Interviewer: The target is the carrier domain of the nonribosomal peptide synthase roqA from Penicillium rubens, and the binder is a nanobody.

Target sequence: KPTTEQERFVRASFATALSLNEEAIGMDDSFFALGGDSITAMRVLTLCRRRNMAISMQEFLSKNTVTLFCKHVILIQ

Starting design: EVQLVESGGGLVQAGESLRLSCAASGSIANAQQVGWYRQPPGKQREGVAAIFIGGVIYYAESVKGRFAISKANAKNTVYLQMNSLRPEDTAVYYCKVLRDSRSYWGQGTQVTVSS

The two are predicted to dock like this:
């Protein structure tokens, strides 16, 4: 279960991009194992950037769970 | 329009290997993603392996060390080498190419692994 506002937002972003219920998104589920692709990944990055959370696509491809994303995201300003 | 034709599926015993091929009717050199998804019986389709633009490779945790994805741009073909197969790998395997922000799917090839 998410324990931070960042984790809740990233999990919601995964759900939005994948058209899944948030409850279907485990914290350690790979975005791509859930059916994601590079287009839906870009949607996640775009949504999260609105909350000043930045990660490159290359980094997201390897840090592709909610937990890993939040651990490696860079907060802008 | 890109058409994808998969081959190489079949019935094998646990521990054996298969090599899947996916021939594309158009260039895959500039694809945003090429890869393999699978749908096990009664389950949702899941990502197995992918090569993204820039050469970054993804593998599902359940297949790391056993499966290897590659592509031959000159042949417009994507491959999946599947070693040490397990009954849990039984699924319909689909080739996917994402080009020009459009998804193209093969019709699927059945892989069945018996114990």
């Amino acid at each position: 279960k998410p324990t931070t506002e960042q984790e809740r937002f990233v999990r919601a972003s995964f759900a939005t991009a994948l058209s899944l219920n948030e409850e279907a998104i485990g914290m350690d589920d790979s975005f791509f194992a859930l059916g994601g692709d590079s287009i839906t990944a870009m949607r996640v990055l775009t949504l999260c950037r609105r909350r000043n959370m930045a990660i490159s696509m290359q980094e997201f491809l390897s840090k592709n769970t909610v937990t890993l994303f939040c651990k490696h995201v860079i907060l802008i300003q | 329009e890109v058409q994808l034709v998969e081959s190489g599926g079949g019935l094998v015993q646990a521990g054996e290997s298969l090599r899947l091929s996916c021939a594309a009717s158009g260039s895959i050199a500039n694809a945003q993603q090429v890869g393999w998804y699978r749908q096990p019986p009664g389950k949702q389709r899941e990502g197995v392996a992918a090569i993204f633009i820039g050469g970054v490779i993804y593998y599902a945790e359940s297949v790391k060390g056993r499966f290897a994805i590659s592509k031959a741009n000159a042949k417009n073909t994507v491959y999946l080498q599947m070693n040490s197969l397990r009954p849990e790998d039984t699924a319909v395997y689909y080739c996917k190419v994402l080009r020009d922000s459009r998804s193209y799917w093969g019709q699927g090839t059945q892989v069945t692994v018996s114990s």

How does this design sit on the target?

Designer: All the structures and outcomes here are computed predictions, with no laboratory measurement behind them. Numbering runs sequentially along each chain, without an antibody scheme.

The binder's CDR2 lays Phe52 against the target's Phe32 and Leu61, and Val56 against Leu61. Nearby, binder Tyr58 touches target Ser30 and Phe32 and hydrogen-bonds to Ser30 and the Ala33 backbone. In the framework, Gly47 forms a backbone hydrogen bond with target Phe32, while Tyr37 rests on target Gly35 and bonds to the Gly36 backbone.

Around the target's Asp37, Lys96 of CDR3 makes a salt bridge, and Gln33 of CDR1 leans on the aspartate and hydrogen-bonds to the neighbouring Ser38 backbone. Binder Leu98 lies across target Asp37, Ser38 and Ile39.

Interviewer: What happens with isoleucine in place of the binder's Gln33?

Designer: That is predicted to diminish binding greatly. The mutant has no reliable placement on the target, so there are no new contacts to read. Isoleucine cannot make glutamine's hydrogen bond to the target's Ser38 backbone, and a branched hydrocarbon is probably a poor neighbour for the charged Asp37.

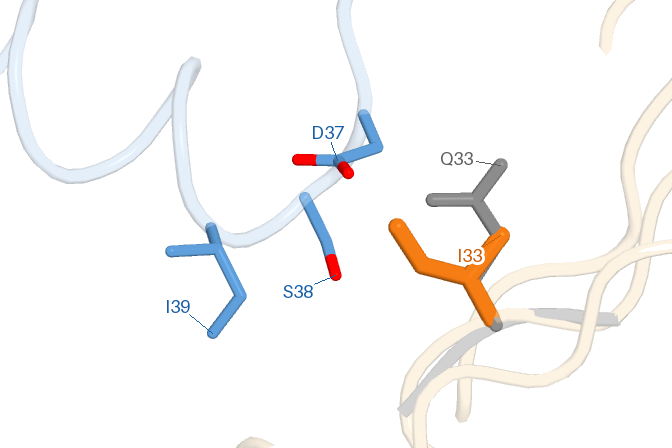
Isoleucine in place of Gln33, overlaid on the earlier pose near target Asp37, Ser38 and Ile39, with the old side chain gray, the new one orange and target residues blue. These views use one predicted model apiece and draw its polar contacts as dashes; some don't hold up in repeat predictions, and the text doesn't count them.

Interviewer: And proline in place of Lys96, with glutamine in place of Ser103, both in CDR3?

Designer: This mutant is a far poorer predicted binder, and where it would sit is uncertain. Proline removes the salt bridge to target Asp37 and constrains the backbone, whereas Ser103 only grazes that aspartate. Losing the lysine is the likelier cause, but the two mutations are not separated.

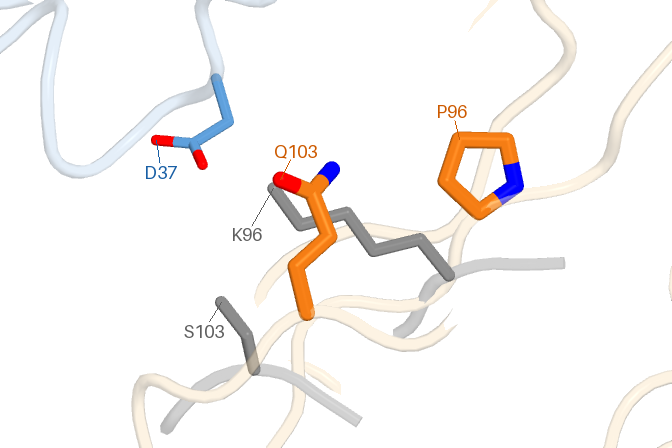
Proline in place of Lys96 and glutamine in place of Ser103, beside target Asp37.

Interviewer: What about lysine in place of Phe52 in CDR2?

Designer: It is predicted to diminish binding sharply, and no dependable complex emerges. The phenylalanine ring lies against the target's Phe32 and Leu61. Lysine would bring a charge to that hydrophobic patch, where it is presumably costly to bury.

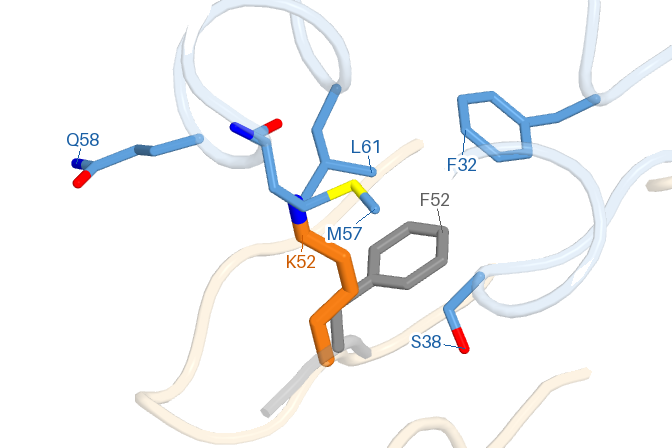
Lysine in place of Phe52, overlaid on the earlier pose near target Phe32, Ser38 and Leu61.

Interviewer: Suppose the binder has histidine in place of Gln33 and tryptophan in place of Phe52.

Designer: It is a much poorer predicted binder, with no trustworthy docking. Histidine may fail to reach the target's Ser38 backbone as glutamine does, and tryptophan may be too bulky beside Phe32 and Leu61. Either mutation, or both, could be responsible.

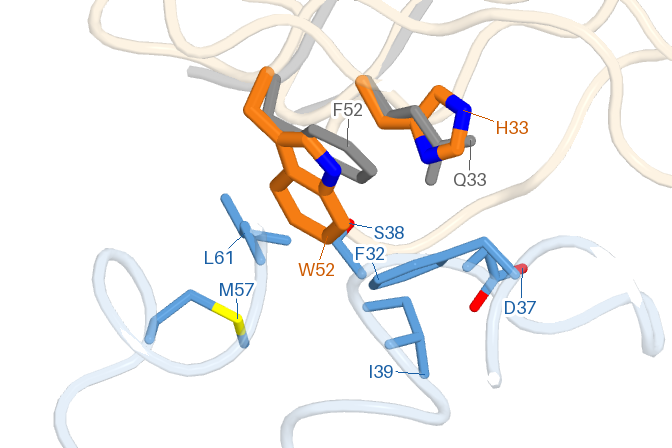
Histidine in place of Gln33 and tryptophan in place of Phe52, overlaid on the earlier pose near target Phe32, Asp37, Ser38 and Leu61.

Interviewer: How does phenylalanine in place of Tyr58 in CDR2 fare?

Designer: It is predicted to boost binding, and this mutant becomes the current lead. Removing the hydroxyl gives up the hydrogen bonds to target Ser30 and the Ala33 backbone, while the ring stays on Phe32 and now rests on Ala33 too. A polar group must shed water to enter an interface, and these bonds perhaps do not repay that cost.

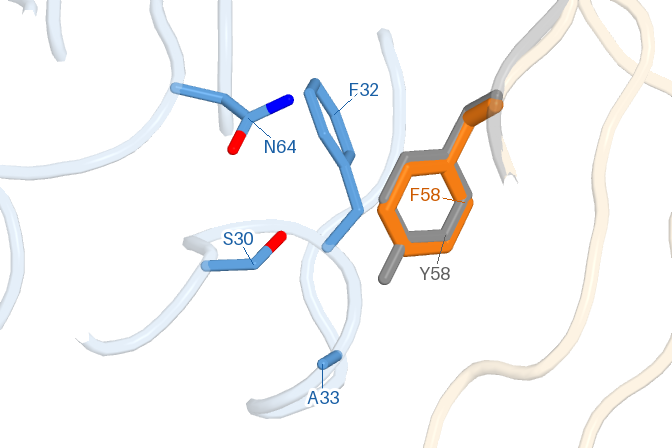
Phenylalanine in place of Tyr58, with target Ser30, Phe32 and Ala33.

Interviewer: On that lead, what does serine in place of Phe52 do?

Designer: It is predicted to diminish binding severely. In the current lead, Phe52 touches target Ser38 as well as Phe32 and Leu61. Serine is probably too small and polar to cover that surface, and the mutant cannot be placed with confidence.

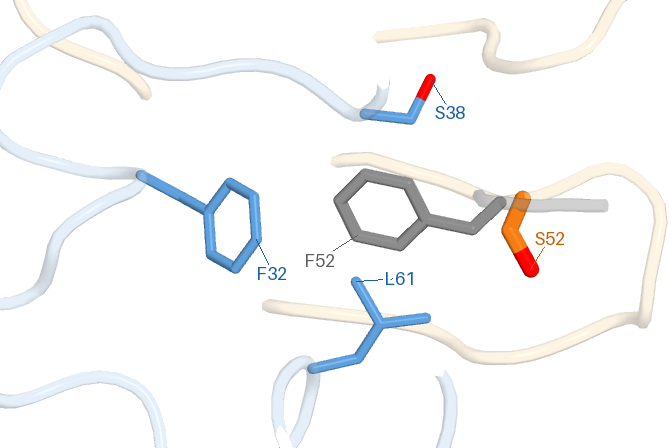
Serine in place of Phe52, overlaid on the earlier pose near target Phe32, Ser38 and Leu61.

Interviewer: And leucine in place of Phe52?

Designer: That is also a far poorer predicted binder, again without a convincing bound arrangement. Leucine is hydrophobic, but it is shorter and lacks a flat ring. Spanning the target's Phe32, Ser38 and Leu61 seems to depend on shape as well as greasiness.

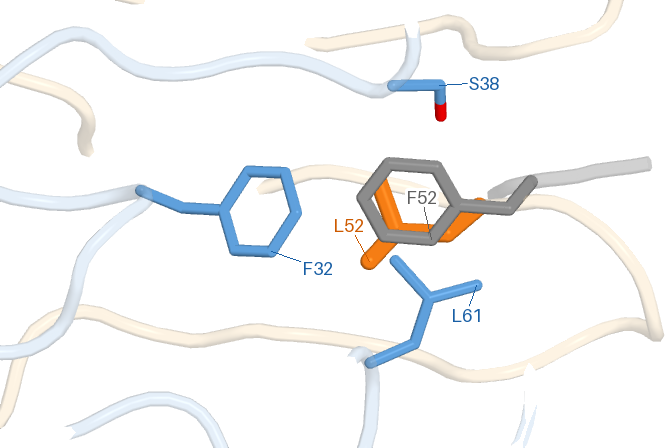
Leucine in place of Phe52, with target Phe32, Ser38 and Leu61.

Interviewer: What about leucine in place of the binder's Gln33, together with valine in place of Leu98?

Designer: The pair is predicted to diminish binding greatly, leaving the binder's position unresolved. Leucine cannot supply the side-chain hydrogen bond to target Ser38, and valine shortens a residue that touches Asp37 and Ile39. The isoleucine mutant makes position 33 the natural suspect, though this pair cannot settle it.

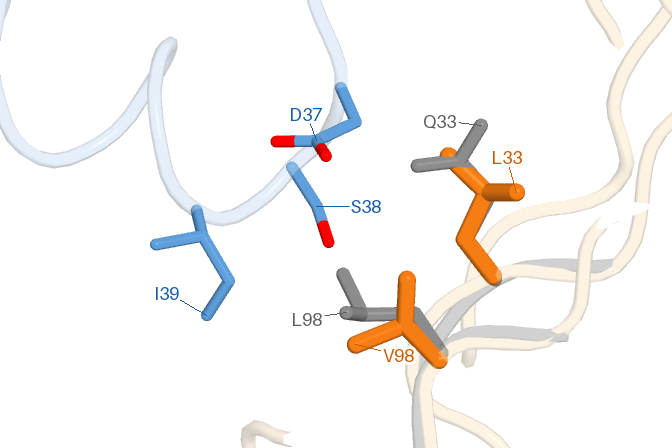
Leucine in place of Gln33 and valine in place of Leu98, overlaid on the earlier pose near target Asp37, Ser38 and Ile39.

Interviewer: And valine in place of Leu98, together with isoleucine in place of Val56?

Designer: This mutant is a better predicted binder and becomes the current lead, carrying both mutations alongside Phe58. In CDR2, Ile56 keeps the contact with target Leu61 and also reaches Gln58. In CDR3, Val98 stays on target Ile39 but withdraws from Asp37. Wider coverage of the helix could help, as could less hydrocarbon beside a charge, but neither mutation can take the credit alone.

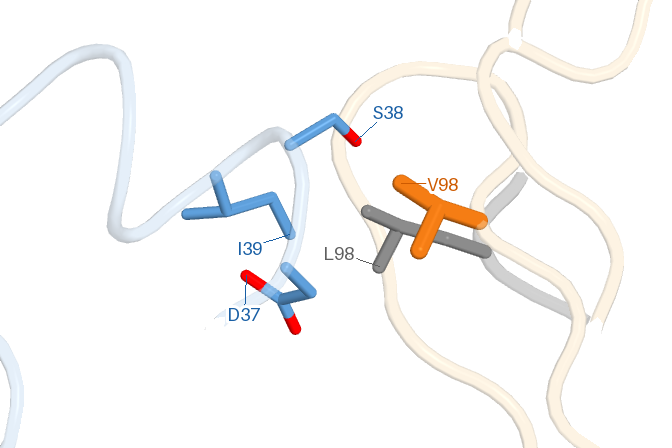
Valine in place of Leu98, with target Asp37, Ser38 and Ile39.

Interviewer: What follows from leucine in place of the binder's Phe58?

Designer: It is predicted to diminish binding. In the current lead, the ring covers target Ser30, Phe32 and Ala33; leucine keeps only Phe32 of these and picks up Leu61. The surroundings shift too, as binder Tyr37 and Ala50 meet target Phe32 while Phe52 loses it. The new contacts apparently do not make up for the ring.

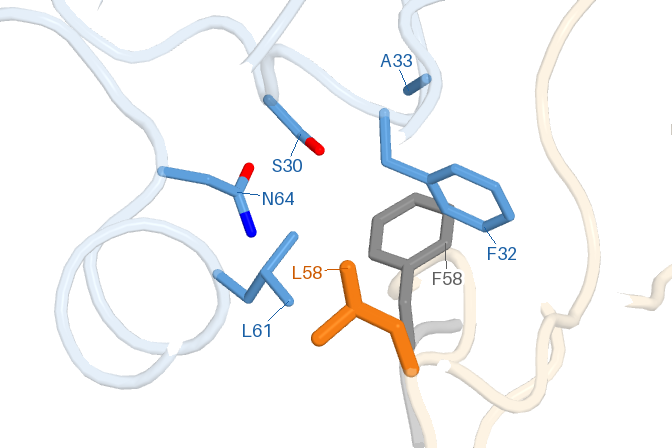
Leucine in place of Phe58, with target Ser30, Phe32, Ala33 and Leu61.

Interviewer: How about methionine in place of the binder's Phe52?

Designer: That gives a much poorer predicted binder. Methionine still reaches target Phe32 and Leu61 and loses only Ser38, so the contacts hardly explain so large a drop. A flexible chain may be a weak substitute for a rigid aromatic face.

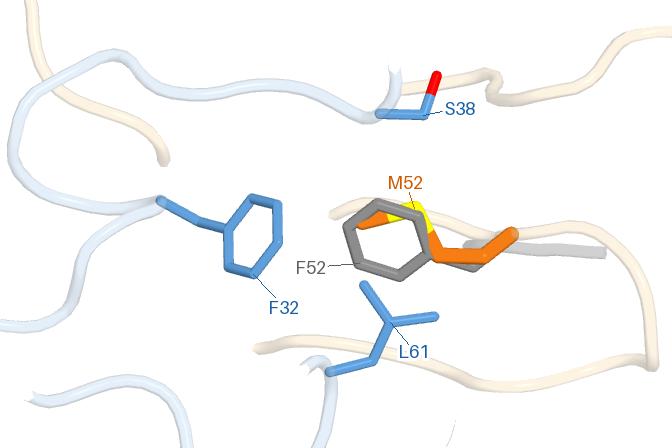
Methionine in place of Phe52, with target Phe32, Ser38 and Leu61.

Interviewer: And tryptophan in place of the binder's Phe58?

Designer: Predicted binding is about unchanged, so the current lead keeps phenylalanine. Tryptophan covers the same target residues, Ser30, Phe32 and Ala33, and adds a hydrogen bond to Ser30. There seems to be room for a larger ring, but no net gain from it or its extra bond.

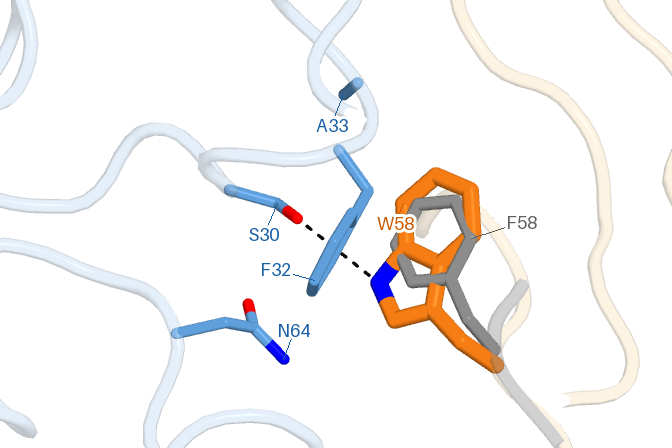
Tryptophan in place of Phe58, with target Ser30, Phe32 and Ala33.

Interviewer: What does aspartate in place of Phe58 do?

Designer: It is predicted to diminish binding steeply, and no credible bound structure results. Aspartate takes the ring away from target Ser30, Phe32 and Ala33, and its charge probably suits that largely nonpolar spot badly.

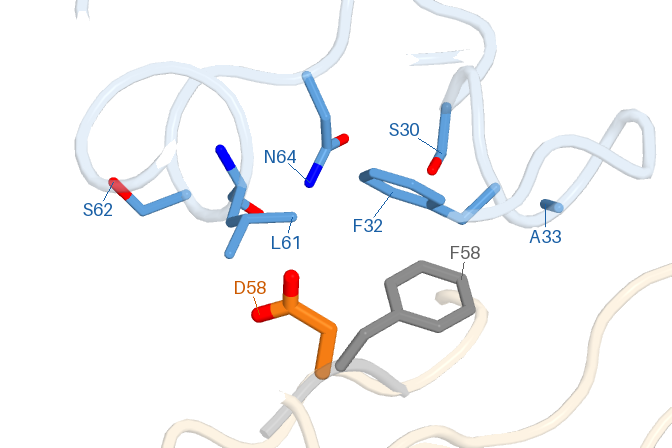
Aspartate in place of Phe58, overlaid on the earlier pose near target Ser30, Phe32 and Ala33.

Interviewer: Suppose the binder takes leucine in place of Phe58 and leucine in place of Val98.

Designer: It is a far poorer predicted binder. Leu58 again trades target Ser30 and Ala33 for Leu61, and binder Tyr37 and Ala50 again meet Phe32. Leu98 adds target Asp37 and Ser38 to its Ile39 contact. Since Leu58 alone costs less on the same lead, valine appears preferable at 98 in this setting, even though leucine touches more of the target.

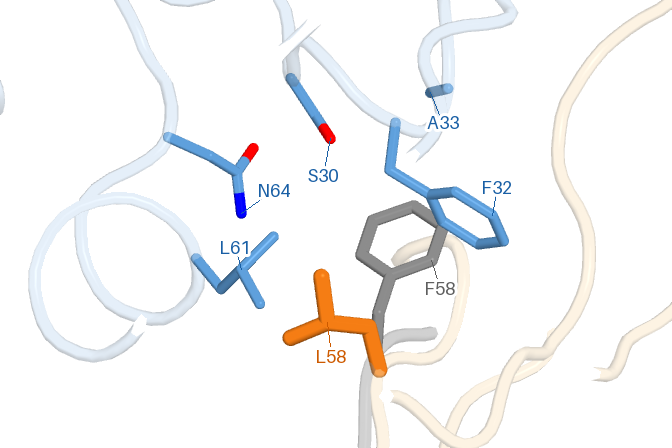
Leucine in place of Phe58 in the double mutant, with target Ser30, Phe32, Ala33 and Leu61.

Interviewer: What about histidine in place of the binder's Gln33, by itself?

Designer: That is predicted to diminish binding greatly, with no clear seat on the target. Histidine can form hydrogen bonds, so polarity alone seems insufficient. Glutamine's reach and flexibility may be what let it lie along target Asp37 and bond to the Ser38 backbone.

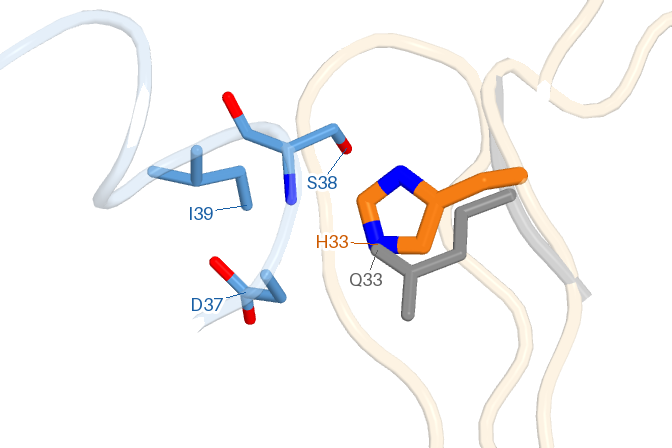
Histidine in place of Gln33, overlaid on the earlier pose near target Asp37, Ser38 and Ile39.

Interviewer: And tryptophan in place of Ser101 in CDR3?

Designer: This mutation is predicted to boost binding and joins the current lead. Serine only brushes target Ile39, whereas tryptophan spreads over Ser38, Ile39 and Met42. Binder Phe52 loses its touch on Ser38, but covering the hydrophobic side chains of that helix plausibly outweighs the loss.

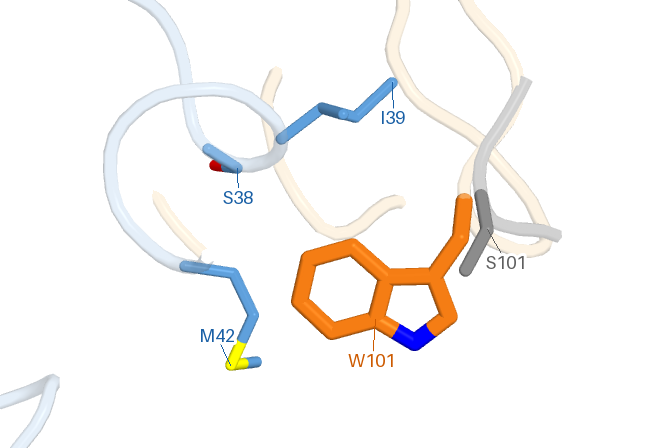
Tryptophan in place of Ser101, with target Ser38, Ile39 and Met42.

Interviewer: How does the binder fare with tyrosine in place of Phe58 and tyrosine in place of Ser103?

Designer: It is a much poorer predicted binder. Tyr58 regains its hydrogen bonds to target Ser30 and the Ala33 backbone but packs against Phe32 alone. Tyr103 lies on target Asp37 and Ile39, which serine scarcely reaches, and hydrogen-bonds to Asp37. Elsewhere, binder Phe52 recovers Ser38, while Gly47 loses a backbone hydrogen bond that the current lead makes with target Ala33. The result agrees with the earlier preference for phenylalanine at 58, but each tyrosine's share is unknown.

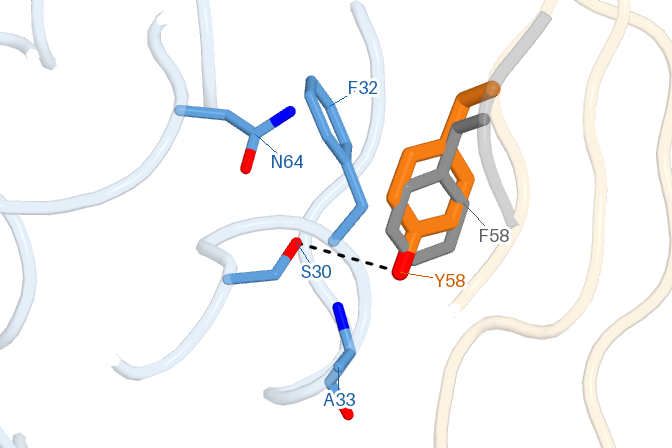
Tyrosine in place of Phe58, with target Ser30, Phe32 and Ala33.

Interviewer: Which design comes out best overall?

Designer: The one with isoleucine in place of Val56, phenylalanine in place of Tyr58, valine in place of Leu98 and tryptophan in place of Ser101. It is a far better predicted binder than the start, and its interface is modelled with confidence.

Final design: EVQLVESGGGLVQAGESLRLSCAASGSIANAQQVGWYRQPPGKQREGVAAIFIGGIIFYAESVKGRFAISKANAKNTVYLQMNSLRPEDTAVYYCKVVRDWRSYWGQGTQVTVSS

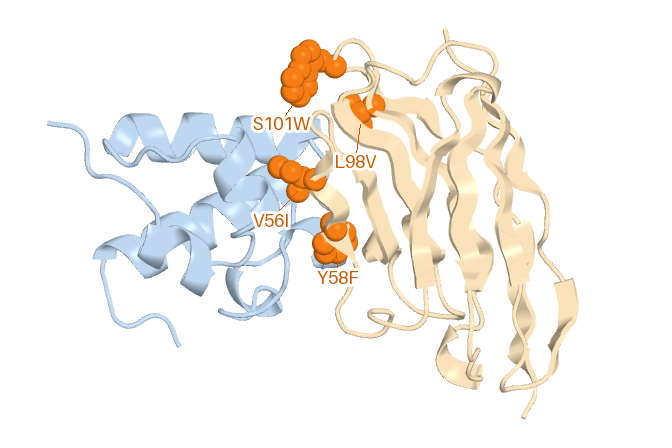
The whole final complex, with the target pale blue, the binder pale orange and the side chains that differ from the start as orange spheres.

Interviewer: So what does this target want from a binder?

Designer: The predictions favor polar partners around the target's Asp37, with hydrophobic packing on either side. The binder's Gln33 hydrogen-bonds to target Ser38, and Lys96 supplies the salt bridge, although its role is never isolated. Framework Tyr37 and Gly47 hold the target's backbone and are never varied.

Over the target's Phe32 and Leu61, the predictions favor phenylalanine specifically at binder position 52, and phenylalanine or tryptophan at 58. Isoleucine at 56 and valine at 98 are favored as a pair, and tryptophan at 101 covers target Ile39 and Met42.

They argue against replacing Gln33 or Phe52, putting a charge on the hydrophobic patch, or dropping the ring at 58. They also caution against choosing a side chain merely because it adds contacts or hydrogen bonds.